# A nanobody against an AraC effector-binding domain

The target is an AraC effector-binding domain-containing protein.

Target sequence: MSYLLQIVEAEEQPVLSVKTTTSIRDMPDVVGRVYGSIVNHIVQKGGKPIGPAFIAYYNMDMENLIVEIGFPIAGEIEGKGEIVSRSIPAGKRATGFHKGPYGEIGPVYEQLTKFVSEKGYEPTGVVYEYYYNSPNEVSESELLTKIEFLLK

Starting nanobody, numbered sequentially along the chain: DVQLVESGGGLVQPGGSLRLSCAASGFTIYYAIMGWFRQAPGKEREFIGAIGRLSDYAYYADSEQGRFTISRDNSKNTLYLQMNSLRPEDTAVYYCAKLKSIFDPLEDPEDYDYWGQGTLVTVSS

Backbone model:
């Protein structure tokens, strides 16, 4: 189930990522390809990710979905091709954790939405999902996902 | 626990319209990707379309354009399929379903983990 609803003041976080427009139909293939490409690039530069893989959603238009797919890094690693080096901006975020199957993530979103409203904050509309493990590593009941709403 | 219950099926004349409902319990449909499928007698289950999470945007199978509209009412936790200009070929059992995750293909029935019991639509000339 979902827990640890918090408002946090986050520091700037360097990332390597690919920002792209895709469809929900193509998302599984795009995510798999992009994660592989970024990990290979980080390893070739002698580094490693310092945190979980993420997907940032800039909208929810299933035909023209604007997403950013990436990994946190410790310092700057230069981009290559479609891979860019940038930072997730410093600022306020509302965070919550989901433990369980990806299809059961809805309650955390509902709780976060209510929590943000009750605390008097306004979301920007940008949402980050962080995947701390994968189905290749653990059973579905042990999947751990963090959800972050960027706040104004 | 998760439950999906379709309703609104029945007998309709060709050219008519029908709105199917899918009442959800045990989860909030706004935060899930929901699909509509149909199964005609003697045929495989066919993808009609899906509606995305956190938005009202819907995606339709390439073969289904212009006659069907997927929507939802978040206050009633209910998914809808509006069917217009119905034809005898639309006769089928109609199902709503919940996709396992955003990492699964939309059009494959095996990637949906919860299904309703179905509602029969008969279009009779």
């Amino acid at each position: 189930m979902s827990y640890l609803l918090q408002i946090v003041e986050a520091e700037e976080q360097p990332v390597l990522s690919v920002k792209t427009t895709t469809s929900i139909r193509d998302m599984p293939d795009v995510v798999g390809r992009v994660y592989g490409s970024i990990v290979n690039h980080i390893v070739q530069k002698g580094g490693k990710p310092i945190g979980p893989a993420f997907i940032a959603y800039y909208n929810m238009d299933m035909e023209n979905l604007i997403v950013e797919i990436g990994f946190p890094i410790a310092g700057e690693i230069e981009g290559k091709g479609e891979i860019v080096s940038r930072s997730i901006p410093a600022g306020k975020r509302a965070t919550g954790f989901h433990k369980g199957p990806y299809g059961e993530i809805g309650p955390v979103y509902e709780q976060l939405t209510k929590f943000v409203s009750e605390k008097g904050y306004e979301p920007t509309g940008v949402v980050y999902e962080y995947y701390y493990n994968s189905p290749n590593e653990v059973s579905e009941s042990e999947l751990l996902t963090k959800i972050e709403f960027l706040l104004k | 626990d998760v439950q999906l219950v379709e309703s609104g099926g029945g007998l309709v004349q060709p050219g008519g319209s029908l709105r199917l409902s899918c009442a959800a319990s045990g989860f909030t449909i706004y935060y899930a990707i929901m699909g509509w499928f149909r199964q005609a007698p003697g045929k495989e289950r066919e993808f009609i379309g899906a509606i995305g999470r956190l938005s009202d945007y819907a995606y339709y199978a390439d073969s289904e354009q212009g006659r069907f509209t997927i929507s939802r009412d978040n206050s009633k936790n209910t998914l809808y399929l509006q069917m217009n200009s119905l034809r005898p070929e639309d006769t089928a059992v109609y199902y709503c379903a919940k996709l396992k995750s955003i990492f699964d293909p939309l059009e494959d029935p095996e990637d949906y983990d919860y299904w309703g019991q179905g509602t029969l639509v008969t279009v009779s000339s």

All structures here are computed, and every effect on binding is an estimate that has not been tested by experiment.

## The CDR loops and the target surface

Trial 1 makes two swaps in the binder, Y31W in CDR1 and L54D in CDR2. The starting nanobody cannot be placed reliably on the target, so neither old residue has contacts we can assign. The double variant is predicted to be a weaker binder than the starting design, which remains the running best. Its placement is just as uncertain, so contacts offer no explanation, and neither swap can be blamed alone.

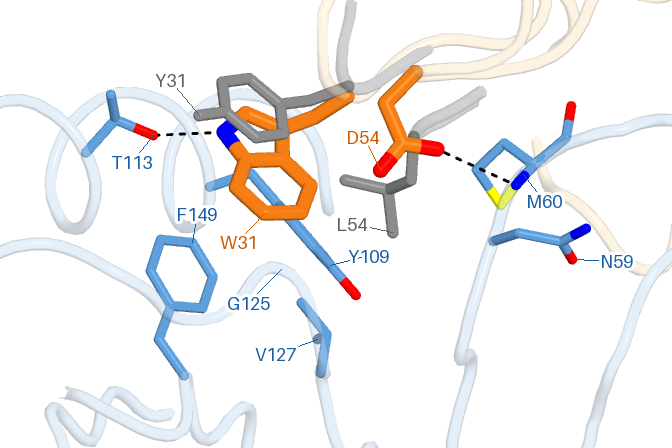
Y31W and L54D, with the old binder laid onto the new pose, old side chains in gray, new ones in orange, and target residues including M60, Y109, T113 and F149 in blue. Throughout, dashed lines are the polar contacts of just the one model drawn; the text follows the consensus of the predictions, so the two can differ.

Trial 2 makes L99F in CDR3, again with no dependable contacts for the old residue. Swapping in phenylalanine is expected to leave the nanobody a stronger binder, and L99F is carried forward. The complex now has a credible pose, yet F99 only grazes target G103. So little contact hardly explains the gain; the ring may instead help shape CDR3.

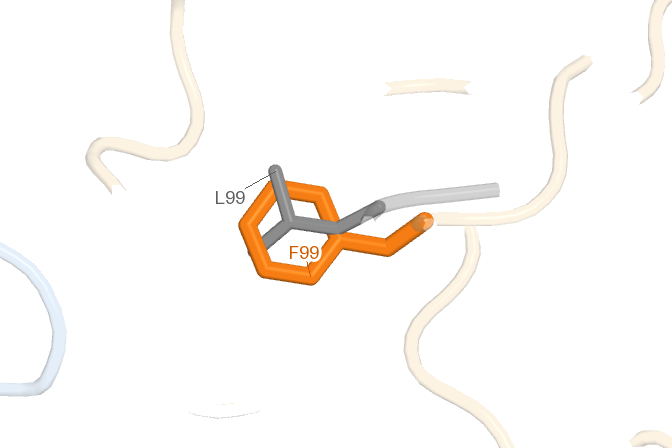
L99F, with no target residue near enough to be drawn.

Trial 3 makes Y31N. In the running best, binder Y31 lies against G106, Y109 and E110 on a target helix. The modelled interaction loses a great deal of strength, and the swap is dropped. The variant can no longer be placed with confidence. A short polar amide may be a poor match for this helix face, though without a pose we cannot see how.

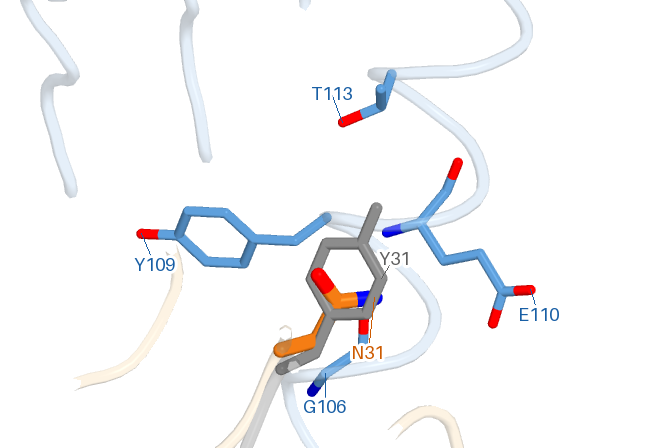
Y31N beside target G106, Y109, E110 and T113.

## Around target I24 and M62

Trial 4 makes I33T in CDR1, where the isoleucine rests on target M62. With threonine present, the binder's hold is predicted to stay about the same, and the running best keeps I33. The smaller, more polar T33 only brushes the methionine, which suggests that close packing from this position contributes little.

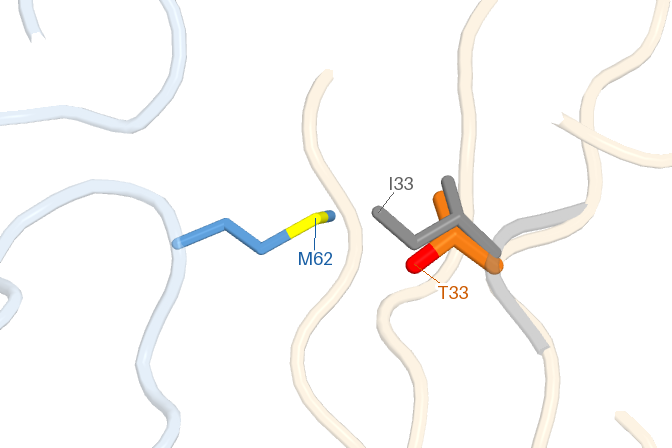
I33T beside target M62.

Trial 5 makes L106I in CDR3, where the leucine contacts target I24 and M62. This variant is predicted to be a far stronger binder and becomes the running best. I106 keeps target I24 and trades M62 for R25. Elsewhere, binder Y59 settles against target I24 and M62, and binder S101 takes over from binder I102 in packing against target Y102. Leucine and isoleucine are equal in size and differ in where they branch, so the likely cause is shape: a different fit at one hydrophobic position may let neighboring residues seat better.

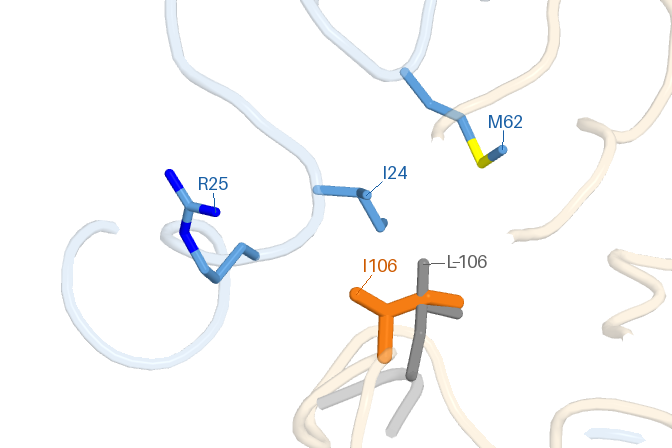
L106I with target I24, R25 and M62.

Trial 6 makes G52I in CDR2, where the glycine lightly touches target M62. The swap is expected to leave the nanobody a much weaker binder and is set aside. No reliable pose remains. There is probably no room for a branched side chain here, or the loop may need a backbone shape that glycine adopts more easily.

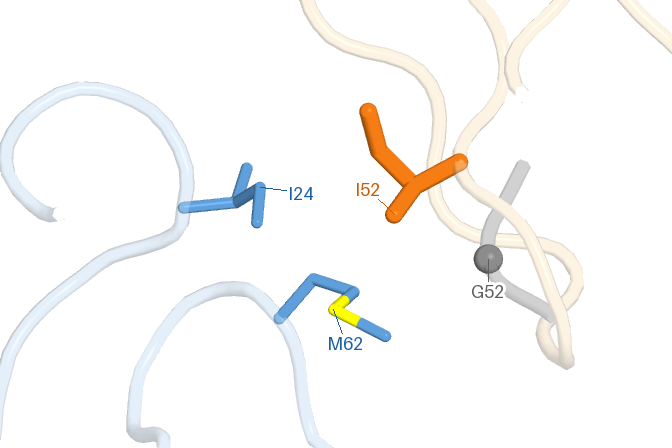
G52I with target I24 and M62.

Trial 7 makes I102W in CDR3. The isoleucine has glancing contacts with target M27, P28, I55, Y57 and Y131. The computed interaction loses much of its strength against the running best, so I102 stays. The tryptophan variant has no trustworthy placement. Light contacts on several sides need not mean a cavity waiting to be filled, and the rigid indole may simply be too large.

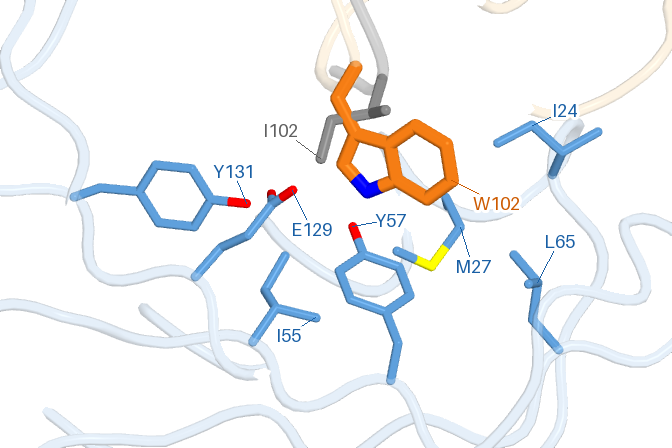
I102W among target residues including I24, M27, I55, Y57 and Y131.

## The helix around target Y109 and the surrounding loops

Trial 8 makes Y31V, replacing the binder tyrosine that lies on target G106, Y109 and E110. With valine present, the hold is predicted to loosen greatly, and the swap is dropped. V31 still meets the same helix residues. Farther away, binder R53 loses its salt bridge to target E129, binder I33 its packing with target M62, and binder S101 its packing with target Y102. Binder Y59 gains target R25, and binder I102 gains target Y102 and Y131. One reading is that valine reaches the helix only through a costly rearrangement of the wider interface.

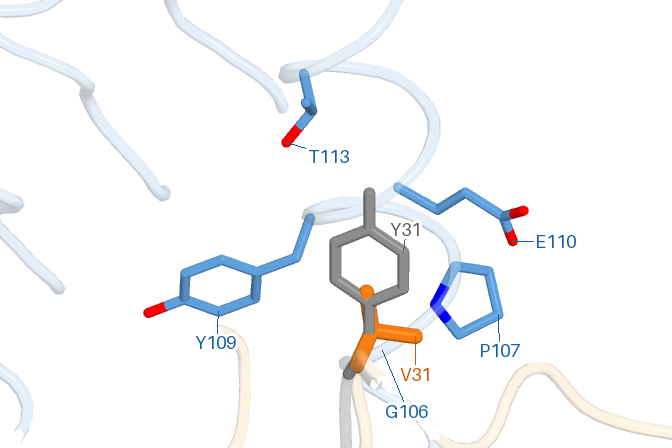
Y31V against target G106, P107, Y109, E110 and T113.

Trial 9 pairs L54M with A58T in CDR2. Binder L54 sits against target M60 and Y109, while A58 just reaches target E63. The double variant is predicted to be a stronger binder, and both swaps join the running best. M54 keeps the packing with target Y109 but not M60, and T58 lightly touches target M62 and E63. Binder Y57 now rests on target M60, while binder S55 gives up a hydrogen bond to that residue's backbone. A flexible methionine might ease this repacking, but the gain cannot be assigned to either swap alone.

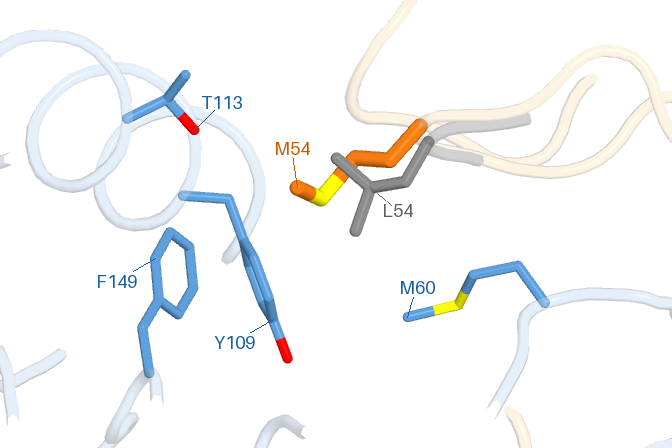
L54M with target M60, Y109, T113 and F149.

Trial 10 combines Y31G in CDR1 with P105S in CDR3. The tyrosine covers target G106, Y109 and E110, and the proline grazes target P28. Together the swaps are expected to leave an about equally good binder, and neither is kept. G31 has only faint contact with target G106, S105 still grazes target P28, and binder I33 loses its packing with target M62. The contacts do not explain why removing the ring costs so little. Glycine may avoid a misfit that asparagine and valine introduce, or P105S may offset a loss.

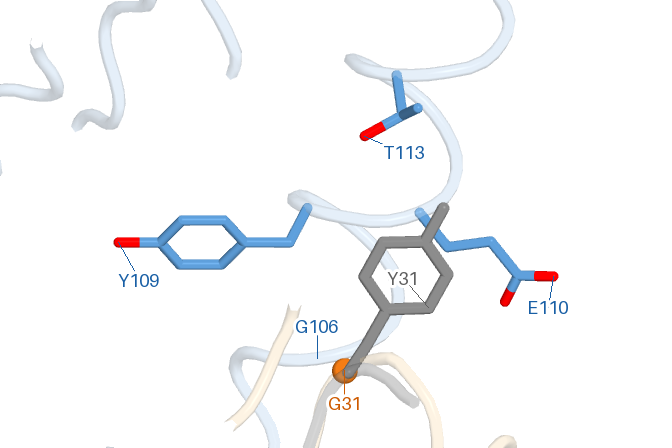
Y31G beside target G106, Y109, E110 and T113.

Trial 11 makes P105N alone, at the same binder proline beside target P28. The modelled interaction gains strength, and this variant becomes the running best. N105 has no persistent contact with the target. Binder S55 now lies against target M60, and a backbone hydrogen bond between binder K100 and target G103 disappears. The benefit is presumably indirect: proline restricts the backbone, and replacing it may let CDR3 take a more suitable shape.

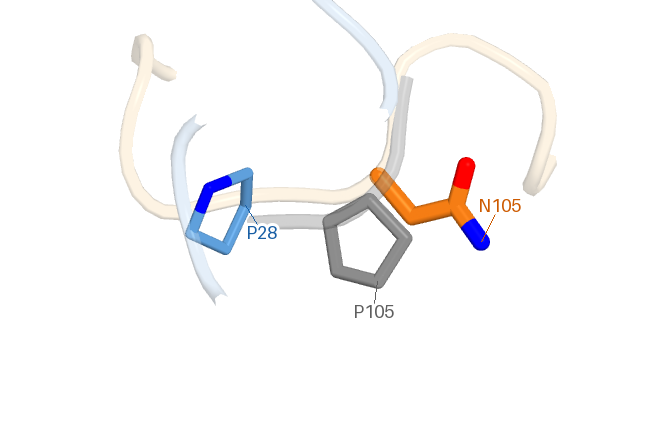
P105N near target P28.

Trial 12 makes Y31E. In the running best, this binder tyrosine now spans target G106, Y109, E110 and T113. With glutamate present, the hold is predicted to loosen sharply, so Y31 stays. E31 contacts target G106 and E110 and forms a hydrogen bond to the E110 backbone, but it also brings two negative charges close together. The pose shifts, and packing is lost between binder I33 and target M62 and between binder I106 and target R25. Charge repulsion probably outweighs the new hydrogen bond.

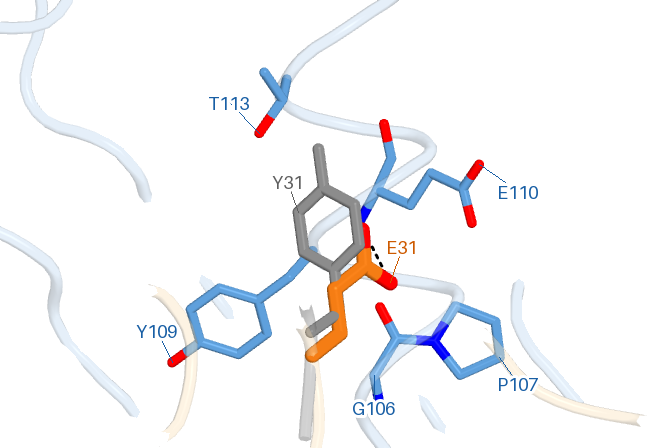
Y31E against target G106, P107, Y109, E110 and T113.

Trial 13 makes I29L in CDR1, at a residue with no lasting target contact. The variant is predicted to be about as effective a binder as the running best and is not adopted. L29 also stays clear of the target, and binder I33 loses its packing with target M62. Exchanging these isomers seems to matter little here, unlike at binder position 106, where the side chain meets the target.

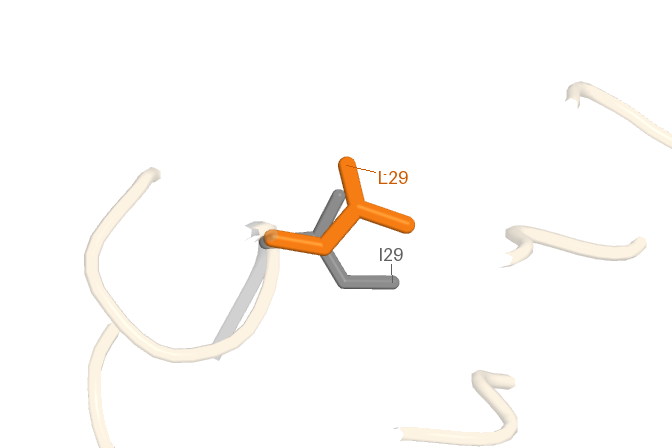
I29L, with no target residue close enough to appear.

## CDR3 and CDR2 at the target's tyrosines

Trial 14 makes F103V in CDR3. The phenylalanine nestles against target I55, Y102 and Y131. Swapping in valine is expected to leave a far weaker binder, and F103 is retained. V103 only skims target P28, V31 and I55, and binder I106 loses its packing with target R25. Valine is hydrophobic but appears too short to reach the tyrosines.

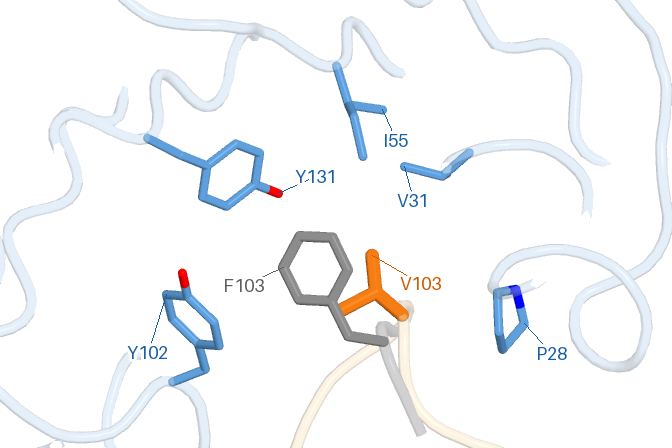
F103V among target P28, V31, I55, Y102 and Y131.

Trial 15 makes F103M, replacing the same ring against target I55, Y102 and Y131. The computed interaction loses strength, though less than with valine, and the running best is unchanged. M103 keeps target I55 and Y131 but loses Y102. Binder K100 regains its backbone hydrogen bond to target G103, while binder I33 no longer packs against target M62. The series suggests that a long nonpolar chain partly fills this site and a broad aromatic ring fills it better.

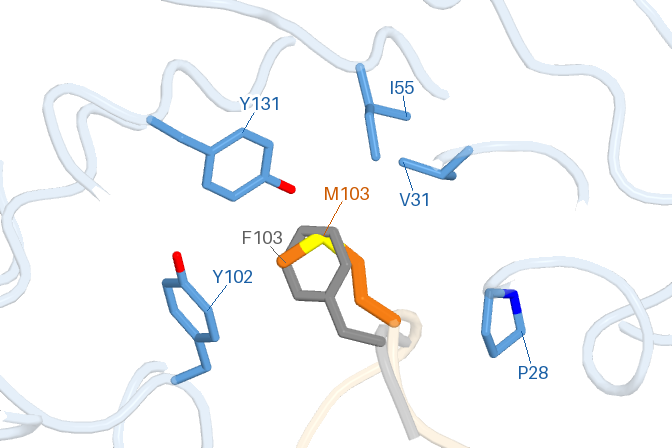
F103M among target P28, V31, I55, Y102 and Y131.

Trial 16 makes K100L in CDR3, where the lysine brushes target Y102 and G103. With leucine present, the binder's hold is predicted to be about unchanged, and K100 stays. L100 makes the same light contacts, although binder R53 loses its hydrogen bond to target Y109. The positive charge at binder position 100 therefore seems to add little.

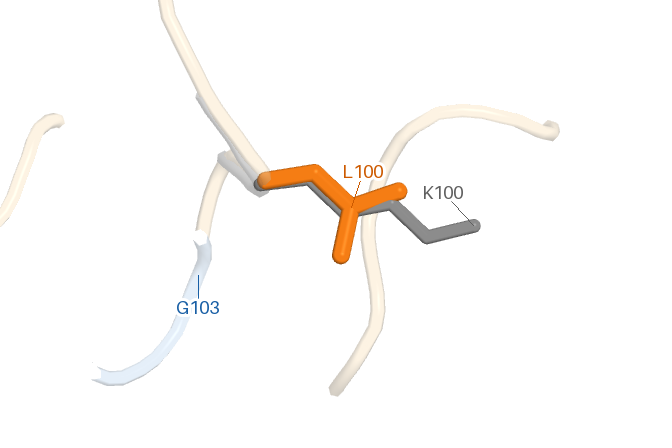
K100L beside target G103.

Trial 17 makes M54Y in CDR2, where the methionine leans on target Y109. This variant is predicted to be a weaker binder than the running best and is dropped. Y54 finds no stable partner on the target. Binder R53 loses both its hydrogen bond and its packing with target Y109, and binder Y31 loses target T113. The stiff ring probably cannot fit where leucine and methionine do, and it disturbs its neighbors.

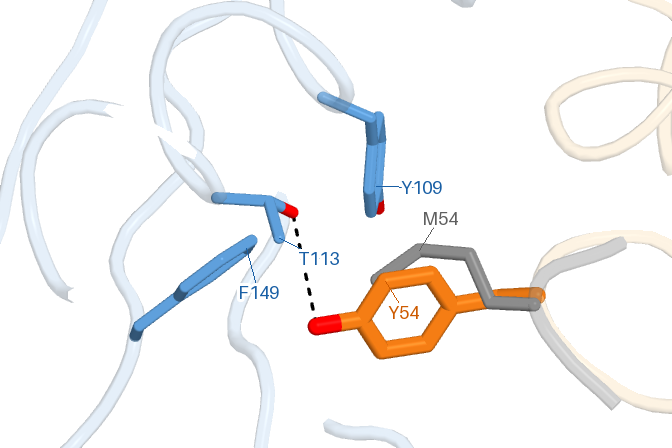
M54Y with target Y109, T113 and F149.

## The whole interface

The best design overall comes from trial 11. It carries L54M, A58T, L99F, P105N and L106I, and is predicted to bind far more strongly than the start.

Final sequence: DVQLVESGGGLVQPGGSLRLSCAASGFTIYYAIMGWFRQAPGKEREFIGAIGRMSDYTYYADSEQGRFTISRDNSKNTLYLQMNSLRPEDTAVYYCAKFKSIFDNIEDPEDYDYWGQGTLVTVSS

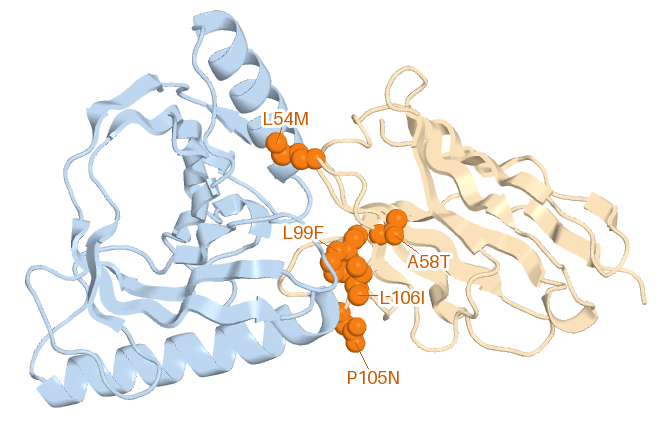
The final complex, with the target pale blue, the binder pale orange, and side chains that differ from the start as orange spheres.

The predictions favor closely fitted hydrophobic side chains in CDR3: an aromatic ring at binder position 103 against target I55, Y102 and Y131, and isoleucine at binder position 106 against target I24 and R25. They also favor binder F99 and N105, probably for their effects on loop shape.

At the target helix bearing Y109, they favor tyrosine at binder position 31, although glycine is tolerated alongside P105S, and a flexible nonpolar chain at 54, best seen as M54 paired with T58. Binder Y57 and Y59 cover the target loop from M60 to E63, and salt bridges join binder R53 to target E129 and binder D62 to target R25, though no swap tests these residues directly.

The predictions disfavor added bulk at binder positions 52, 54 and 102, smaller side chains at 103, and asparagine, valine or glutamate at 31, where a negative charge faces target E110.